A phenylalanine, set beside a tryptophan and between two lysines, marks one end of a helical binding site on the target, a Uma2 family endonuclease from Gammaproteobacteria. The design is a 63-residue minibinder built of strands and loops. Every structure and outcome described here comes from computation, not from measurement.

Target sequence: MRPFFQTHQKPMYERSNMSDTDSIENNAIDGEDEMGSLNHSTVQTNLAGWLKFKCDKKLAVMTELSLDISQYDLSEYRLDVKDELKPDVCAYINPPKVPDKEVDLLRVSQMPDLVIEILSPRQAISYLIRKVKAYFELGVKSCWLVVPSMEAIDIYSQPSQHKTFGISDTHLIDEVMEIQLPIQNVFSIINYP

Starting binder, the initial running best: DIKYKMKVPFSLDGKRYPNAEAYFDEDGNLVAVIAYDEDGNIAFITEFEDDDYWLEEFDEDDQ

This is the structural model for those sequences.
């Protein structure tokens, strides 16, 4: 393989008046984004709350749980991670056993049944798609890829099979998890002056 | 009309608040978030409007 292909396309859109999060137009971060956003946090909270409190199926729901991937070779997915993946929301039908109250797990090796990843403003969607594929290799049964700017939820039942739901739908449906969710409340906008 | 609460991480203006509290009504709609700084003081409170608050409902608490 020869690294010959690059183009001299550096037009005038390199502006210094943008923040470092906006430093490269059309070049989103191809990796983990540790800087949160209001929309990302709001969507994450809406989904976790609904799954925990309103879902007919009893689920153990966690936000930002660290999953231990140290036993896996995920290099083919080119993820910006080392020993853990940290889904925005995850859910278990049969939750991990907690040893006892004096021992806390830093990373959980039992993979969730459902993982939800929410695109942050600076993050490349292609990175999340590779992450979804990695979750299926880990044994996750269903993955949601949520894109707040499009008000869309893409539900993967397999690495190459997914169905997209938007605000024109009344409910999203996850056939693998056997759950459904009213979709219009997922993308609630914070009303601040 | 708050029925549920949950501890969540929540971010605003590039700062992450790991122990924020989210409050939900009986339908599962997010109503408010309270975020705390490192000293445990309230850093901010958000509120979420619901255009459907015309409807009054009597539901049992799920406490």
């Amino acid at each position: 393989m020869r690294p010959f292909f690059q183009t001299h396309q550096k037009p005038m859109y390199e502006r210094s008046n943008m923040s470092d999060t906006d430093s490269i137009e059309n070049n989103a971060i191809d990796g983990e984004d540790e800087m949160g956003s209001l929309n990302h946090s709001t969507v994450q909270t809406n989904l976790a709350g609904w799954l925990k409190f309103k879902c007919d199926k009893k689920l153990a729901v966690m936000t930002e749980l660290s999953l231990d991937i140290s036993q896996y070779d995920l290099s083919e997915y080119r993820l910006d991670v080392k020993d853990e993946l940290k889904p925005d929301v995850c859910a278990y039908i049969n939750p991990p056993k907690v040893p006892d109250k004096e021992v806390d797990l830093l990373r959980v090796s039992q993979m969730p049944d459902l993982v939800i990843e929410i695109l942050s403003p600076r993050q490349a969607i292609s990175y999340l798609i590779r992450k979804v594929k990695a979750y299926f290799e880990l044994g996750v049964k269903s993955c949601w890829l949520v894109v707040p700017s499009m008000e869309a939820i893409d539900i993967y039942s397999q690495p190459s099979q997914h169905k997209t739901f938007g605000i024109s739908d009344t409910h999203l449906i996850d056939e693998v998890m056997e759950i459904q969710l009213p979709i219009q409340n997922v993308f609630s906008i914070i009303n601040y002056p | 009309d708050i029925k549920y609460k949950m501890k969540v991480p929540f971010s605003l203006d590039g700062k992450r608040y790991p122990n924020a509290e989210a409050y939900f009504d009986e339908d599962g709609n997010l109503v408010a978030v309270i975020a705390y700084d490192e000293d445990g003081n309230i850093a901010f409170i958000t509120e979420f409007e619901d255009d459907d608050y015309w409807l009054e409902e009597f539901d049992e608490d799920d406490q």

Y4V, in the binder's first strand, sends computed binding sharply down. Tyr4 lies against the target's Phe53 and Lys54, whereas the valine variant cannot be placed reliably on the target. A short, branched side chain probably lacks the reach to cover the phenylalanine ring.

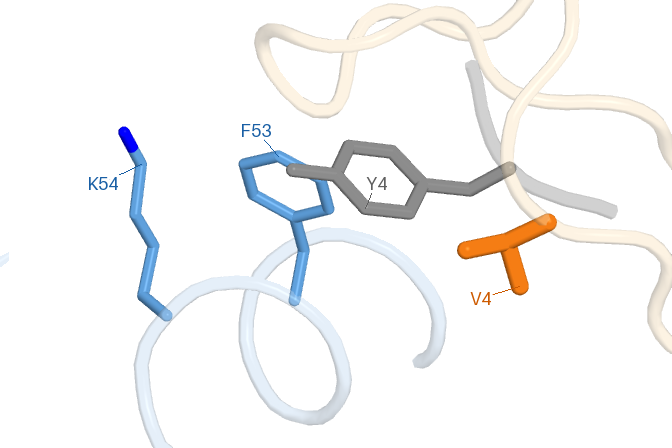
Y4V beside the target's Phe53 and Lys54, with the old side chain gray, the new one orange and target residues blue. In every panel, a dashed line is a polar contact in that particular model; some don't hold up in repeat predictions, and the text doesn't count them.

F10E makes a far poorer predicted binder. Phe10, in the second strand, rests on the target's Leu38, Ser41 and Thr42, and with glutamate the binding mode becomes uncertain. The likely cost is trading a broad nonpolar ring for a charge that needs water or a partner.

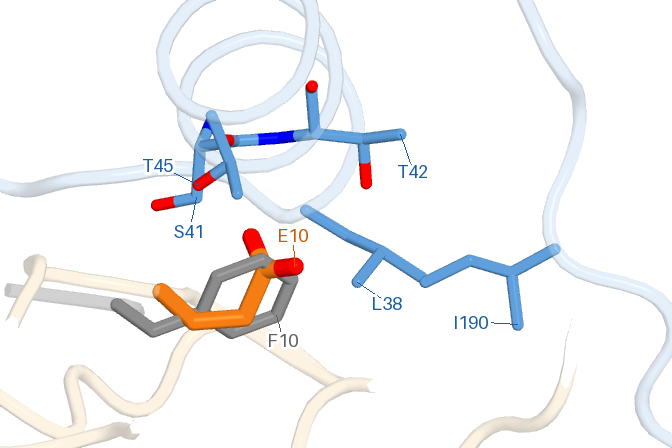
F10E laid onto the earlier pose, near the target's Leu38, Ser41 and Thr42.

Y4F/E26N ranks far worse, with no dependable model of the complex. Phenylalanine keeps the ring that meets the target's Phe53 and drops only the hydroxyl, while asparagine replaces a binder loop residue that makes a backbone hydrogen bond to the target's Lys54. These contacts do not explain so large a loss, and neither substitution can be singled out.

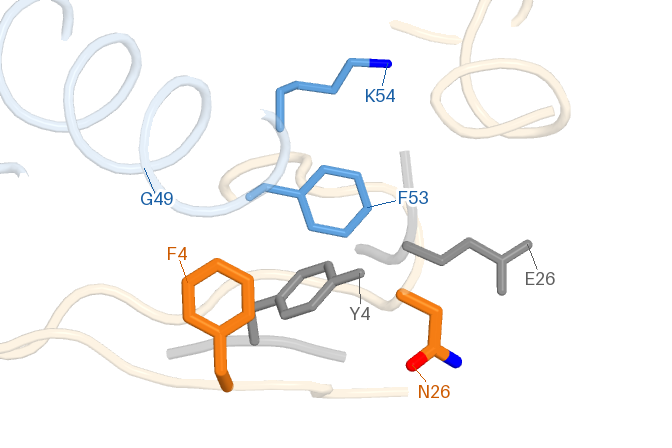
Y4F/E26N near the target's Gly49, Phe53 and Lys54.

With F10T/T46W, predicted binding is greatly reduced, and the pose is again unresolved. Threonine offers the target's Leu38 much less surface than Phe10 does, and a bulky tryptophan replaces Thr46, which only grazes the target's Ile190. Loss of the ring would fit the F10E result, though the tryptophan may contribute.

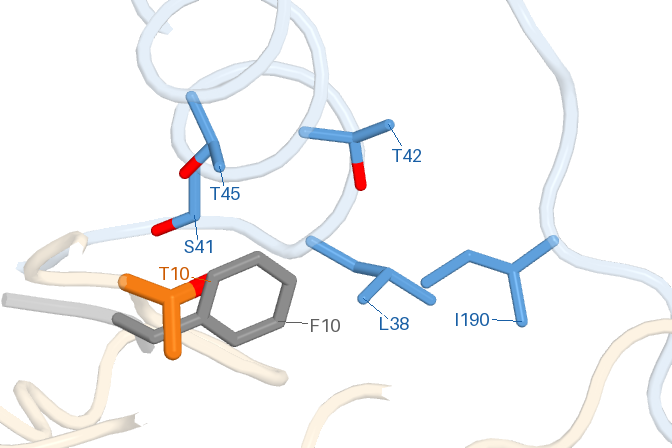
F10T laid onto the earlier pose, near the target's Leu38, Ser41 and Thr42.

E26L/F48K underperforms badly in silico and yields no trustworthy pose. Phe48, in the sixth strand, covers the target's Thr42, Ile189 and Ile190, a largely nonpolar patch that should suit a lysine charge poorly. Leucine also alters the binder loop next to the target's Lys54, so the cause may be shared.

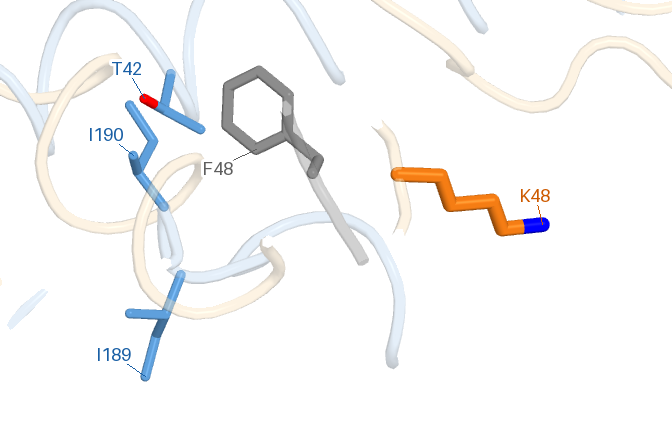
F48K laid onto the earlier pose, near the target's Thr42, Ile189 and Ile190.

E56T improves predicted binding and becomes the running best. Glu56, in the seventh strand, has no lasting target contact, but threonine settles against the target's Pro11 and Glu14. Threonine favors strands, and removing a negative charge near Glu14 plausibly helps too. The pose shifts as well. The binder's Ile2 reaches the target's Phe5, its Asp13 forms a salt bridge with Arg15, and its Gly14 hydrogen-bonds to Gly36, backbone to backbone, while its Met6 leaves Gly49.

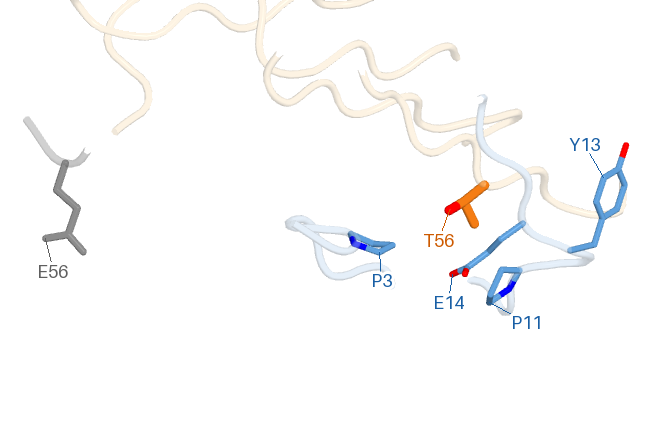
E56T near the target's Pro11, Tyr13 and Glu14, with the old binder laid onto the new pose.

V8A brings computed binding steeply down. Val8, in the first strand, sits against the target's Thr45, whereas alanine loses that contact and merely brushes Thr63. The binder's Met6 regains the target's Gly49, but this does not compensate. Valine's two methyl groups appear to fill a space that alanine leaves open.

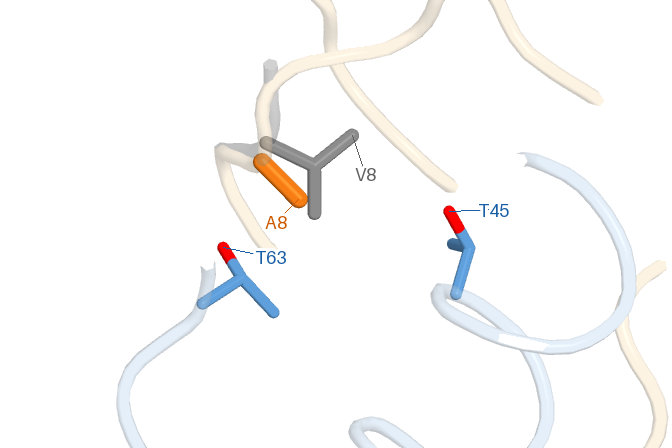
V8A near the target's Thr45 and Thr63.

P9R/D62Q is a much poorer predicted binder, with no well-defined placement. Pro9 nestles against the target's Thr63 and Glu64, while Asp62, in the binder's tail, only skims the target's Lys10. Replacing a compact, rigid loop residue with a long, flexible one seems the likelier cause, although the pair does not isolate it.

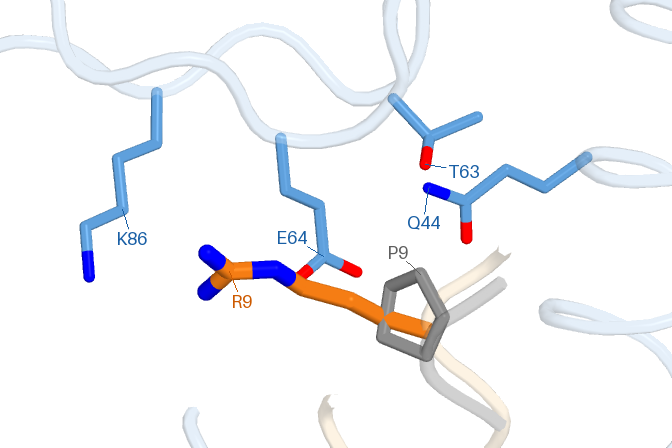
P9R near the target's Gln44, Thr63, Glu64 and Lys86.

R16E/F24I ranks far below the running best, and its pose is uncertain. Arg16, in the third strand, forms a salt bridge with the target's Glu64, which glutamate would repel. Phe24, in the fourth, lies over the target's Gly49 and Phe53, where a flat ring can approach the helix more closely than a branched isoleucine. Either loss could account for the result.

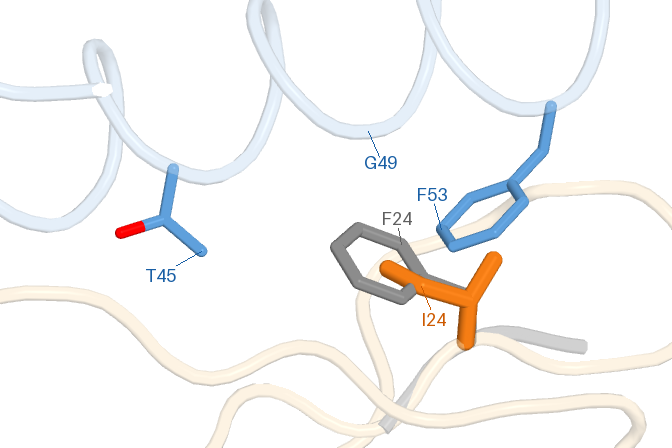
F24I laid onto the earlier pose, near the target's Thr45, Gly49 and Phe53.

D52E/F58Y outperforms the running best in silico, and both substitutions carry forward. In the seventh strand, Asp52 lightly touches the target's Asn17 and Met18, and Phe58 lies against its Thr7, Gln9, Lys10 and Pro11. Neither replacement holds a steady contact in this variant. The binder's Trp54 also loses the target's Ser16, and its Glu57 loses a hydrogen bond to Tyr13. The contacts leave this gain unexplained.

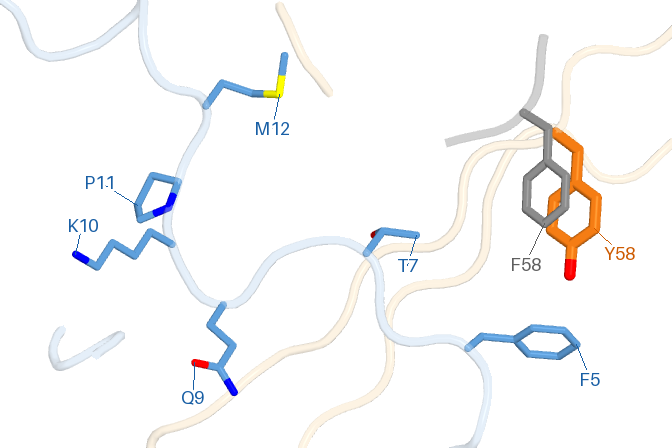
F58Y near the target's Thr7, Gln9, Lys10 and Pro11.

D13T/E26R reduces predicted binding. Threonine gives up the salt bridge from the binder's Asp13 to the target's Arg15. Arginine preserves the backbone hydrogen bond to the target's Lys54, and the binder's Leu30 gains the target's Ile189. The lost charge pair is a plausible cause, though a new positive charge near Lys54 could also hurt.

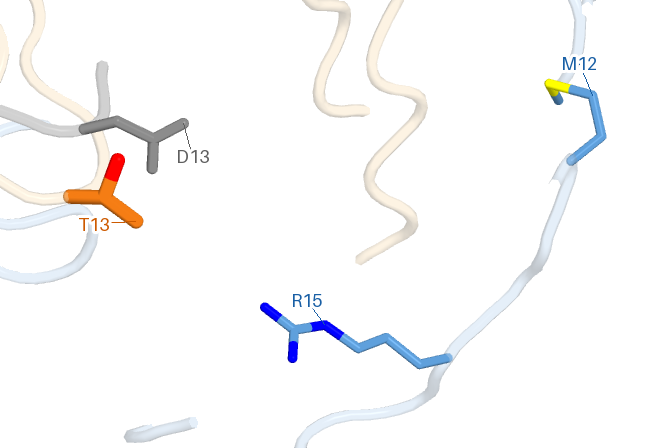
D13T near the target's Met12 and Arg15.

For N29Q/E49V, computed binding goes down. Asn29, in a binder loop, grazes the target's Asn185, and the longer glutamine also skims Asn46, Trp50, Ser188 and Ile189 without settling on any. Position 49 stays in faint contact with the target's Met1, and the binder's Leu30 again picks up Ile189. Nothing here clearly explains the decline.

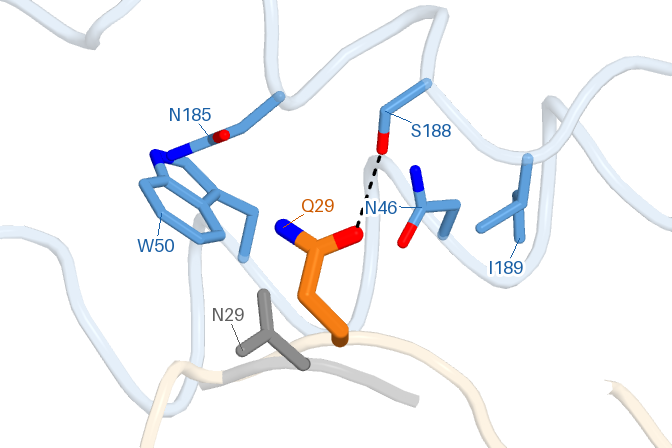
N29Q near the target's Asn46, Trp50, Asn185, Ser188 and Ile189.

F24H/E26L underperforms by a wide margin in silico, leaving no reliable pose. Histidine is smaller and more polar than Phe24, so it probably covers the target's Gly49 and Phe53 less well. However, leucine also replaces the binder residue bonded to the target's Lys54, and it appeared in an earlier steep loss, so the effects cannot be separated.

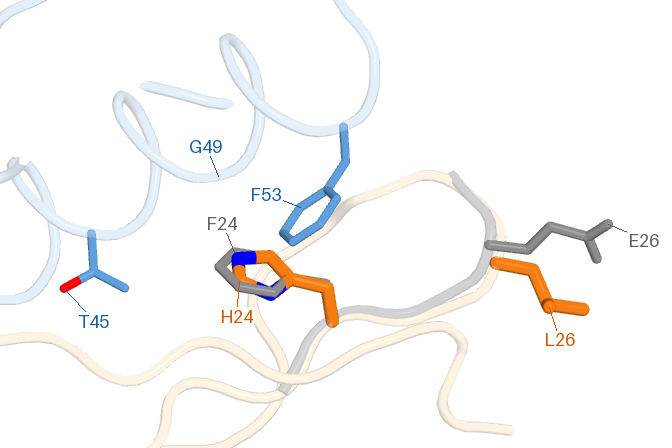
F24H/E26L laid onto the earlier pose, near the target's Thr45, Gly49 and Phe53.

G28I/F48Y is a better predicted binder and takes over as the running best. Gly28 hardly reaches the target's Trp50 and Lys54, but isoleucine extends from the loop to press against both and against Phe53. Phe48 by now rests on the target's Thr42 and Tyr192, while tyrosine rests on Thr42 and Ile189 and adds a hydrogen bond to Thr42. The binder's Tyr53 also gains the target's Met35. Together these gains seem to outweigh the loss of the binder's Ser11 and Gly14 contacts with Gly36 and its Glu26 bond to Lys54.

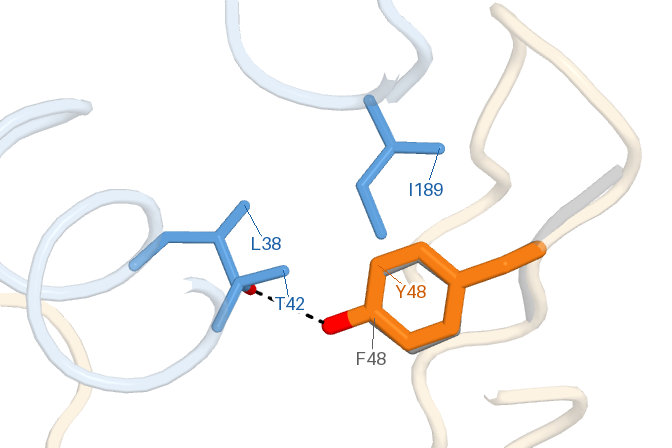
F48Y near the target's Leu38, Thr42 and Ile189, with the old binder laid onto the new pose.

Y4K/A32Y ranks worse. Lysine still meets the target's Phe53, presumably through its long aliphatic stem, and tyrosine keeps the contact that Ala32, in the fifth strand, makes with the target's Phe5. The binder regains its Gly36 contacts, and its Tyr53 gains a backbone-to-backbone bond to the target's Asn17 but leaves Met35. Its Glu47 loses a hydrogen bond to the backbone of Phe5. Weaker coverage of Phe53 or crowding at Phe5 could be responsible.

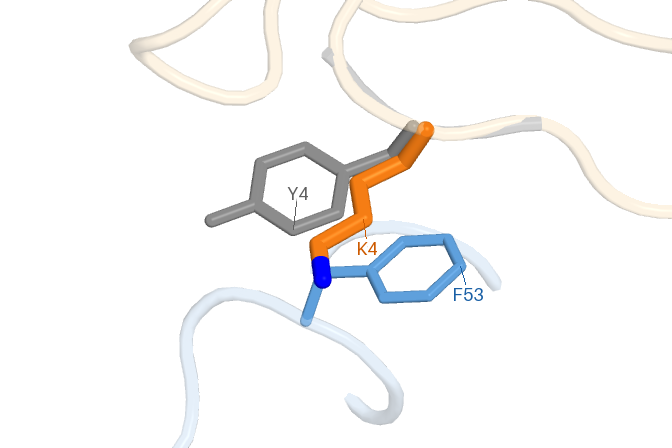
Y4K beside the target's Phe53.

The best design overall carries G28I/F48Y/D52E/E56T/F58Y. It is a far better predicted binder than the start, with a confidently modelled interface. In this model the binder's Glu52 does contact the target's Met18, and its Tyr58 lies against Thr7, Gln9, Lys10 and Pro11.

Final binder: DIKYKMKVPFSLDGKRYPNAEAYFDEDINLVAVIAYDEDGNIAFITEYEDDEYWLTEYDEDDQ

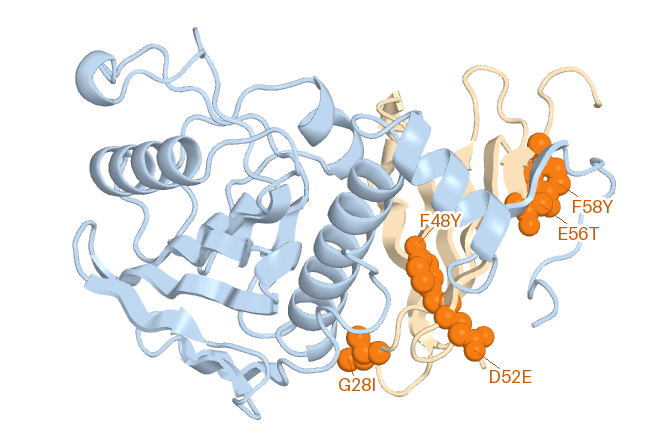
The whole final complex, with the target pale blue, the binder pale orange and the side chains that differ from the start as orange spheres.

On this target, the predictions favor close, largely nonpolar coverage of the helical site. The binder's Tyr4, Met6, Phe24 and Ile28 surround the target's Phe53, Val8 fits against Thr45, and Phe10 covers Leu38, Ser41 and Thr42. Single substitutions give the firmest support for a long or large side chain at binder position 4, more bulk than alanine at 8, an uncharged ring at 10, and threonine over glutamate at 56, where the binder runs alongside the target's N-terminal segment.

Paired substitutions suggest, less firmly, that the predictions favor Pro9, Phe24, a hydrophobic side chain at 28 and a hydrogen-bonding aromatic at 48. They also point to keeping the binder's Asp13 and Arg16 opposite the target's Arg15 and Glu64. The changes to avoid, by these calculations, are shrinking the side chains that cover the helical site, putting charges on its nonpolar patches, and breaking those salt bridges.